# Nanobody mutations against translation initiation factor 1A

The target is translation initiation factor 1A from Nanoarchaeales.

Target sequence: MKLKIVTVKIGDERVELAIPEEDEVIGIVEQALGWAHYRVKCFDGVERICRVPRPRRWTKDKFRFNVAEGNYVLVKPWPNSKDKGDIIYKYDRKQVEALKKLGYLEEEF

Starting nanobody, numbered sequentially along the chain: QVQLQESGGGLVQAGGSLRLSCVASGRISSSTLMVWFRQAPGKERKFVAAIRNEVEAYAESVKGRFTISRDNAKNTVHLQMNSLKPEDTAVYYCHSGRNMTDLDYWGKGTQVTVSS

Modelled complex:
């Protein structure tokens, strides 16, 4: 799966981040469930049980995001299971700020 | 209800430049999200650039070559496209809204064709 990376310019700073493709959605991790599974409240209105996909045998655990409750994540829902998905990207604080300024988050202020 | 009209497309040789315009029929402000997408024949629509307030975002494929800007007095957003490549050939669509999940786009787009 290929991430769509964009560069966001905020004042003098540049922040690179993944944006959702048509079949991807942003959400907030509500609960860690163990075994790299998480309950995620996605911004399409669906609450999903999501996993951090396990790296294949030749990759370091760097592909395992250190996901915690309250983190913003990019979810790819499973095609045949609307209530499940994969966490494919984790946003840091600056990236979340950029998402908010661009209106990728459904936050009402 | 806001309606958007794109213009400025055309045929241009590789390496050339074009300036696209998107004029809104209703009032827009600096806090209105304005987004350019493009769609080549047989392909999915792809994000190009966006502007909201002082924040600009660019797809990696156009970074450094395209510049988005806004003229709120004229309810217009521009996309300056430099160093054009055949891969930039597409119909370019302008969208507006409160956020990326609430975009109201209602235009026919403007064709950009870049010949080698």
């Amino acid at each position: 799966m290929k991430l769509k990376i964009v560069t966001v310019k905020i004042g003098d700073e540049r922040v690179e981040l993944a944006i959702p493709e048509e079949d991807e959605v942003i959400g907030i991790v509500e609960q860690a469930l163990g075994w790299a599974h998480y309950r995620v409240k996605c911004f399409d209105g669906v609450e999903r049980i999501c996993r951090v996909p396990r790296p294949r045998r030749w990759t370091k655990d760097k592909f395992r995001f250190n996901v915690a409750e309250g983190n913003y994540v990019l979810v790819k829902p499973w095609p045949n299971s609307k209530d499940k998905g994969d966490i494919i990207y984790k946003y840091d604080r600056k990236q979340v700020e950029a998402l908010k300024k661009l209106g990728y988050l459904e936050e009402e202020f | 209800q806001v309606q958007l009209q794109e213009s400025g497309g055309g045929l241009v040789q590789a390496g050339g430049s074009l300036r696209l315009s998107c004029v809104a029929s209703g009032r827009i402000s600096s806090s209105t999200l304005m987004v350019w997408f493009r769609q080549a024949p047989g392909k999915e629509r792809k994000f190009v650039a966006a502007i909201r307030n002082e924040v600009e975002a660019y797809a990696e494929s156009v970074k450094g070559r395209f510049t988005i800007s806004r003229d709120n007095a004229k309810n217009t957003v521009h996309l300056q496209m430099n160093s054009l490549k055949p891969e930039d050939t597409a119909v370019y669509y302008c969208h507006s809204g409160r956020n990326m999940t609430d975009l109201d786009y209602w235009g026919k787009g403007t064709q950009v064709t870049v010949s080698s």

All structures and binding outcomes here are computed predictions, not measurements.

Round 1. The E54D+D102N variant looks, in prediction, like a better binder than the starting design. In the binder's CDR2, E54 only grazes target K9, and the shorter D54 grazes target K9 and G11. In CDR3, D102N removes a negative charge at a position with no stable target contact before or after. These contacts do not explain the gain, and neither mutation can be credited alone. The variant becomes the parent, the design on which further mutations are made.

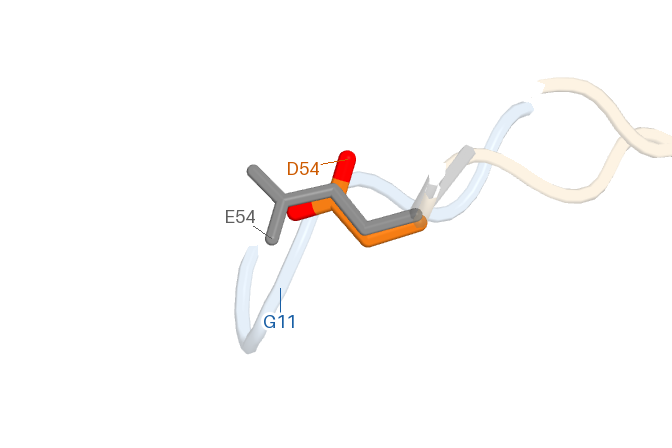
E54D near target G11, with the old side chain in gray, the new one in orange and the target in blue. Only one of the repeated predictions is pictured each time, with dashes for its possible hydrogen bonds; a bond that most other predictions lack is treated as absent in the text.

Round 2. When R52L is applied, contact with the target is expected to weaken. Binder R52, in CDR2, hydrogen-bonds to the backbone of target K101 and rests against target L102, both in a helix. Leucine keeps the nonpolar contact, but its side chain cannot donate a hydrogen bond, which probably accounts for the loss. The parent stays.

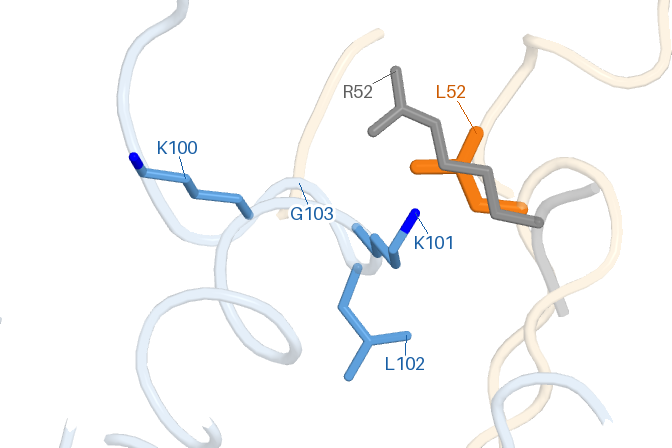
R52L with target K100, K101, L102 and G103.

Round 3. Predicted affinity for the target after A57T+N99G: greatly reduced. In the parent, binder A57 in CDR2 sits against target V8 and L102, and binder N99 in CDR3 lies against target G103. The variant cannot be placed reliably on the target, so its contacts are unknown. Branched threonine may crowd the space that alanine fills, although this round alone cannot separate the mutations. The pair is dropped.

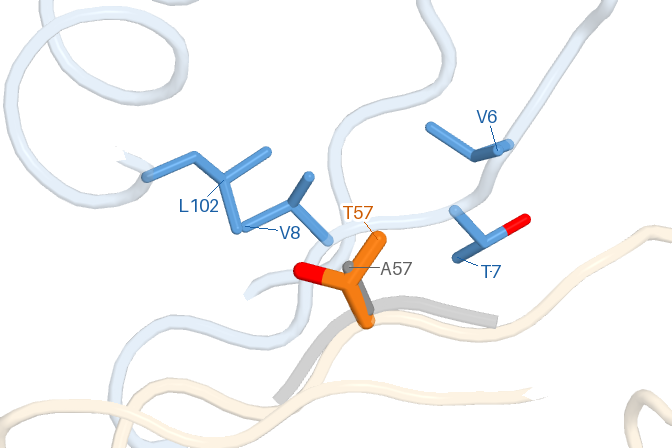
A57T with target V6, T7, V8 and L102.

Round 4. Carrying N99G, the binder is predicted to attach to the target more firmly. Glycine gives up the asparagine's contact with target G103 and forms no lasting replacement, so the contacts leave the gain unexplained. Its backbone freedom may let CDR3 settle more comfortably. N99G joins the parent, and the comparison points to A57T as the damaging mutation in round 3.

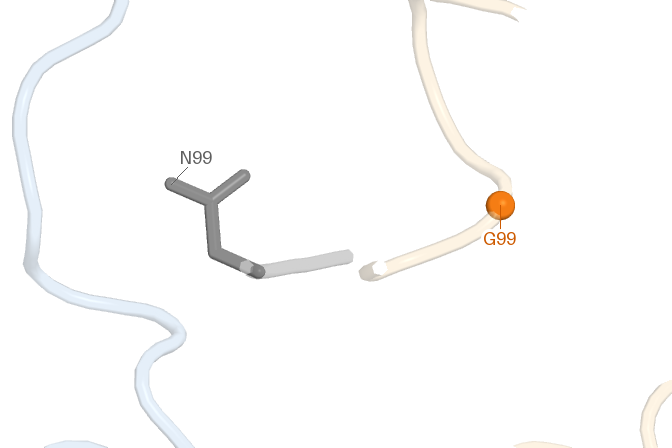
N99G, with the old binder laid onto the new pose and no target residue near enough to draw.

Round 5. The L33F+T101V variant is modelled as a far worse binder than the parent. In CDR1, binder L33 only brushes target L102 and Y104, whereas F33 presses against target K101 and L102. In CDR3, binder V101 trades threonine's faint contact with target E108 for packing against target Y104. Meanwhile, binder A57 loses target L102. The bulky ring may shift the fit, but the cause is uncertain, and added contacts evidently do not guarantee improvement. Neither mutation is kept.

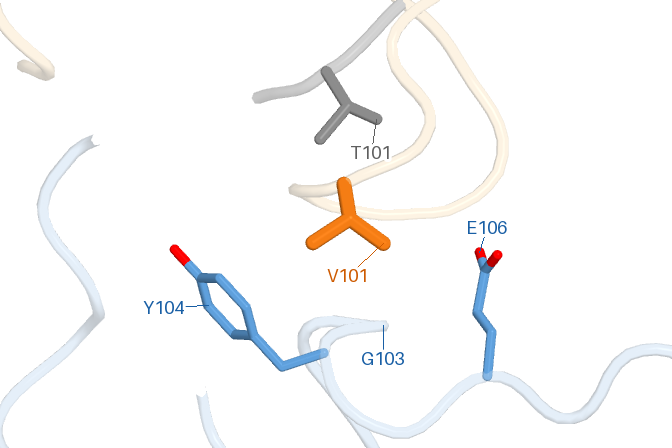
T101V with target G103, Y104 and E106, the old binder laid onto the new pose.

Round 6. When L33E+V55D is applied, contact with the target is expected to weaken sharply. No dependable bound arrangement emerges. In the parent, binder L33 lies near target L102 and Y104, and binder V55 in CDR2 leans on target K101 and L102. Carboxylates are costly to strip of water, so placing them against this largely nonpolar patch is a plausible cause. The parent is retained.

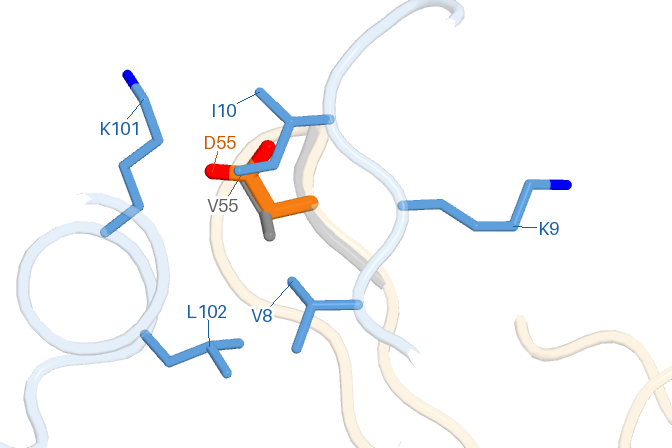
V55D with target V8, K9, I10, K101 and L102, the variant laid onto the parent's pose.

Round 7. Predicted affinity for the target after T101A: about unchanged. Binder T101 skims target E108, and A101 instead skims target G103 and E106. One marginal contact gives way to others, suggesting that threonine's hydroxyl and methyl groups contribute little in this parent. The mutation is not adopted here.

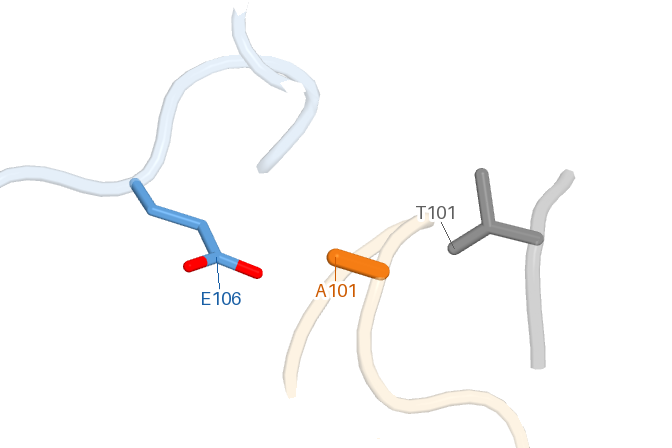
T101A near target E106, with the old binder laid onto the new pose.

Round 8. Carrying L33P+R98E, the binder is predicted to attach less firmly. Binder R98, in CDR3, lies against target E108, a contact that E98 loses. Binder P33 keeps a light touch on target L102 but none on Y104, while binder R52 gains contact with target G103. Proline may strain CDR1, or glutamate may be repelled by the target's acidic tail; the round cannot tell these apart. The parent stands.

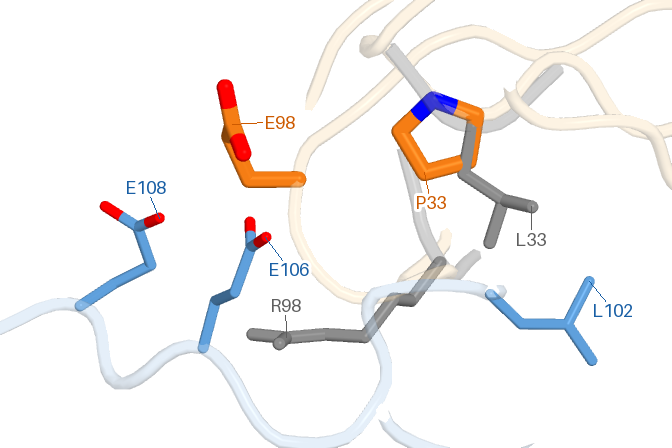
L33P+R98E with target L102, E106 and E108, the old binder laid onto the new pose.

Round 9. The Y58R variant looks, in prediction, like a worse binder than the parent. Binder position 58, in CDR2, keeps its backbone hydrogen bond to T7 in a target strand. The arginine, however, brings a positive charge close to target R14, and binder K63 loses its salt bridge with target E16. Disturbed electrostatics is the likely explanation, and the binder keeps Y58.

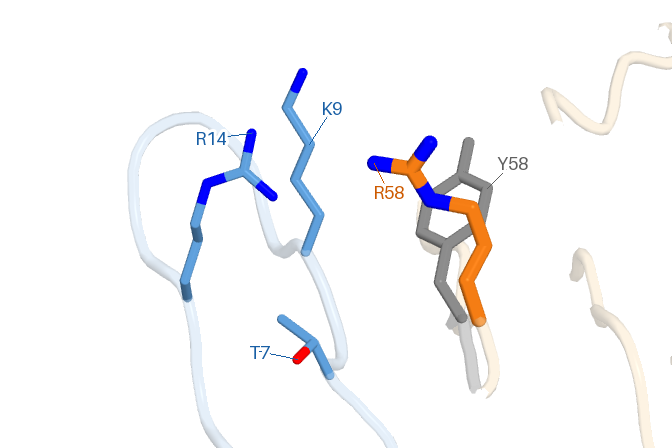
Y58R with target T7, K9 and R14.

Round 10. When V55L+E56R is applied, contact with the target is expected to weaken greatly. In the parent, binder V55 rests on target K101 and L102, and binder E56 holds target K9 through both a backbone hydrogen bond and a salt bridge. The variant yields no trustworthy complex. Arginine would turn attraction to that lysine into repulsion, and leucine may be too large for valine's place, so either could contribute. Both are discarded.

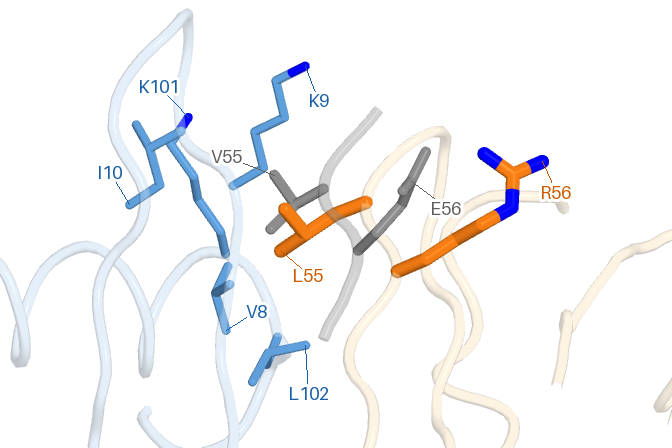
V55L+E56R with target V8, K9, I10, K101 and L102.

Round 11. Predicted affinity for the target after R52N+R98Y: greatly reduced. In the current parent, binder R52 hydrogen-bonds to the backbone of target K100 and K101, rests on L102 and forms a salt bridge with E106. Asparagine still contacts target L102 and bonds to the backbone of K101 and L102, but the salt bridge is gone. Binder Y98 gives up target E108 and merely grazes Y104. Losing two positive charges near an acidic stretch may be the problem. The parent stays.

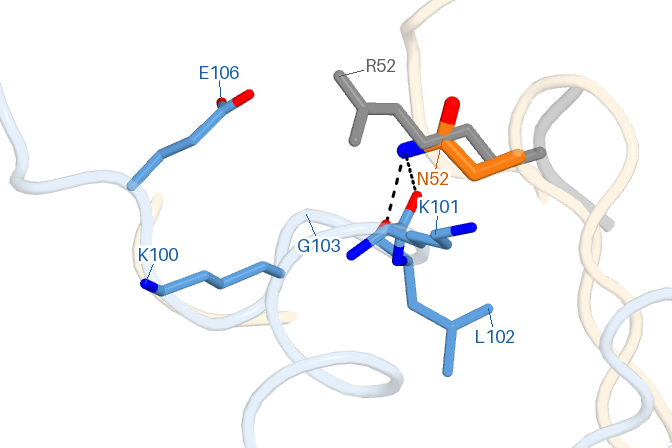
R52N with target K100, K101, L102, G103 and E106.

Round 12. Carrying R52L+Y58N, the binder is predicted to attach far less firmly. Its position on the target is too uncertain to interpret. Leucine cannot reproduce the hydrogen bonds or salt bridge of binder R52, consistent with round 2. Binder Y58 pairs with target T7 through its backbone, which asparagine could also do in principle, so the share due to Y58N is unclear. Neither mutation is carried forward.

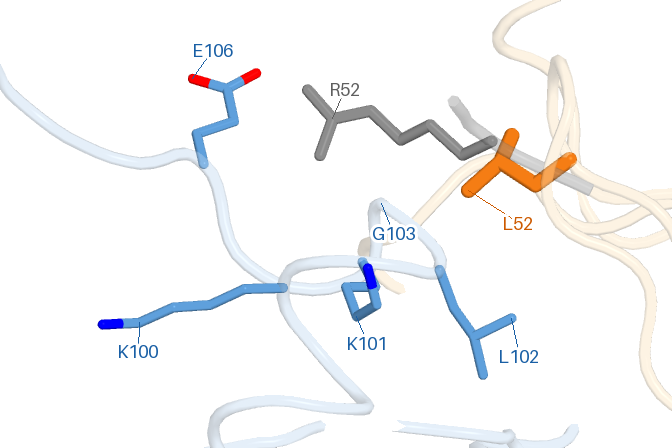
R52L with target K100, K101, L102, G103 and E106.

Round 13. The R98S+M100L variant is modelled as a worse binder than the parent. Two CDR3 contacts disappear: binder S98 no longer holds target E108, and binder L100 only brushes that glutamate, whereas M100 lies against target Y104. Flexible, unbranched methionine may fit the aromatic ring better than leucine does, though neither mutation is tested alone. The parent is retained.

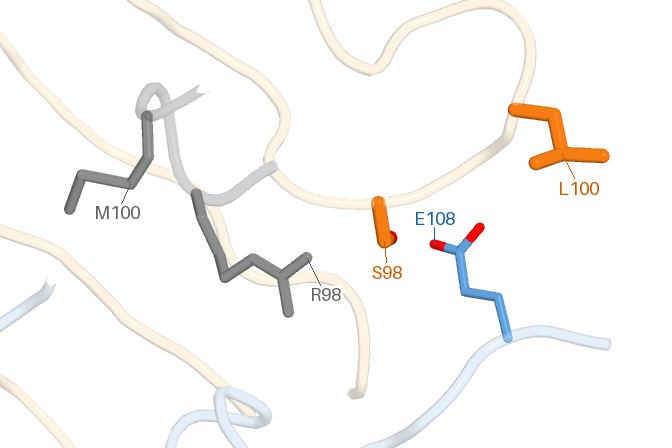
R98S+M100L near target E108, with the old binder laid onto the new pose.

Round 14. When L33Q+R98D is applied, contact with the target is expected to persist at about the same strength. Binder D98 loses target E108, but binder Q33 replaces leucine's light contacts with a hydrogen bond to the backbone of target L102. Binder R52 also gains contact with target G103 and a salt bridge with E107. Gains may offset the loss, and an acid at binder position 98 is evidently tolerable in this setting. The parent does not change.

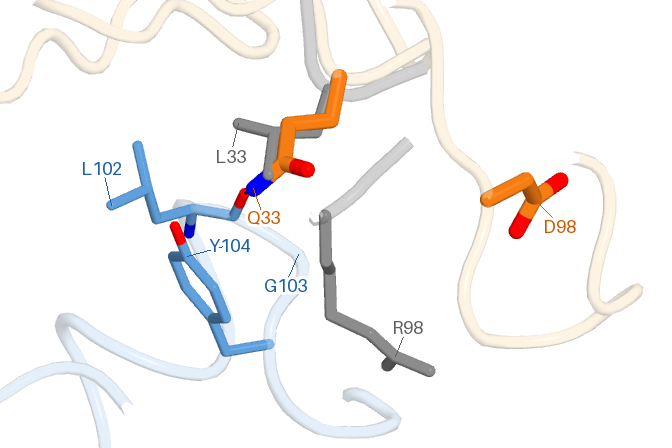
L33Q+R98D with target L102, G103 and Y104, the old binder laid onto the new pose.

Round 15. Predicted affinity for the target after A57S+M100W: reduced. Binder S57 keeps target L102 but loses V8. Binder W100 still lies against target Y104 and adds a hydrogen bond to the backbone of L102. Elsewhere, binder R52 gains target G103, and binder N53 bonds to the backbone of target K101. A polar hydroxyl in a nonpolar site might outweigh these additions, but so might tryptophan's bulk. Both mutations are dropped.

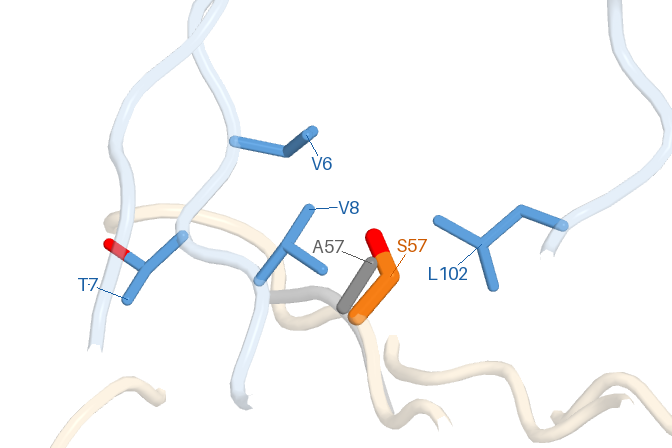
A57S with target V6, T7, V8 and L102.

Round 16. Carrying Y58H+R98K, the binder is predicted to attach with about equal firmness. Binder H58 preserves the backbone hydrogen bond with target T7 and, being mostly neutral, presumably avoids the repulsion that arginine meets there. Binder K98 stays positive but exchanges packing against target E108 for a faint contact with E106. The parent stands.

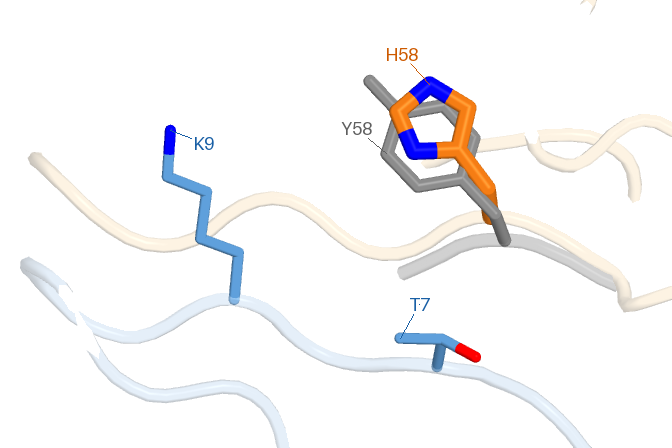
Y58H with target T7 and K9.

Round 17. The L33V+T101A variant looks, in prediction, like a better binder than the parent. Binder V33 grazes target L102 and no longer touches Y104. Where binder T101 only skims target E108, A101 rests against target Y104, and binder M100 and A101 both gain backbone hydrogen bonds with target G103. Binder A57 loses target L102. Since T101A alone makes little difference in round 7, L33V appears necessary for the gain, either by itself or together with alanine. The smaller side chains may let CDR3 lie closer to the target. Both mutations are kept.

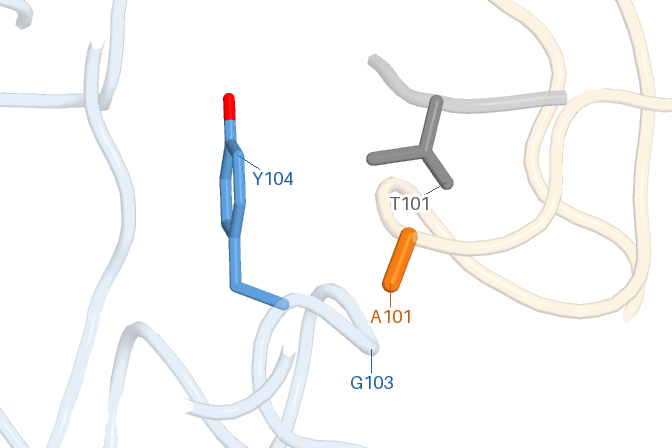
T101A with target G103 and Y104, the old binder laid onto the new pose.

The best design overall is the round 17 variant, which carries L33V+E54D+N99G+T101A+D102N. It is predicted to bind far better than the starting nanobody, and its interface is modelled with confidence.

Final sequence: QVQLQESGGGLVQAGGSLRLSCVASGRISSSTVMVWFRQAPGKERKFVAAIRNDVEAYAESVKGRFTISRDNAKNTVHLQMNSLKPEDTAVYYCHSGRGMANLDYWGKGTQVTVSS

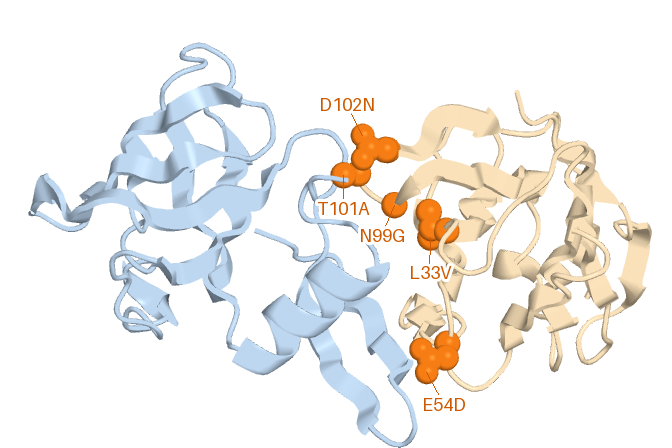
The final complex, with the target in pale blue, the binder in pale orange and the side chains that differ from the start as orange spheres.

The predictions favor a binder that holds two parts of this target. Along the target strand from I5 to I10, binder E56 and Y58 pair backbone to backbone with target K9 and T7. From the framework, binder F47 covers target V6 and I19, and binder K63 forms a salt bridge with target E16, though neither position is varied here. Tyrosine or histidine appears to suit binder position 58, while arginine is disfavored there. An acidic side chain is probably preferable at binder position 56.

At the target helix and loop from K100 to Y104, the predictions favor arginine at binder position 52, which offers reach, positive charge and hydrogen bonds to the target backbone. Compact nonpolar residues, binder V55 and A57, sit where helix and strand meet. In CDR3, the favored combination is glycine at 99, methionine at 100 and alanine at 101, alongside valine at CDR1 position 33. Binder position 98 appears more permissive.

Threonine at binder position 57 and leucine at 52 are best avoided. On the weaker evidence of paired mutations, so are phenylalanine or glutamate at binder position 33, and added charge or bulk at 55.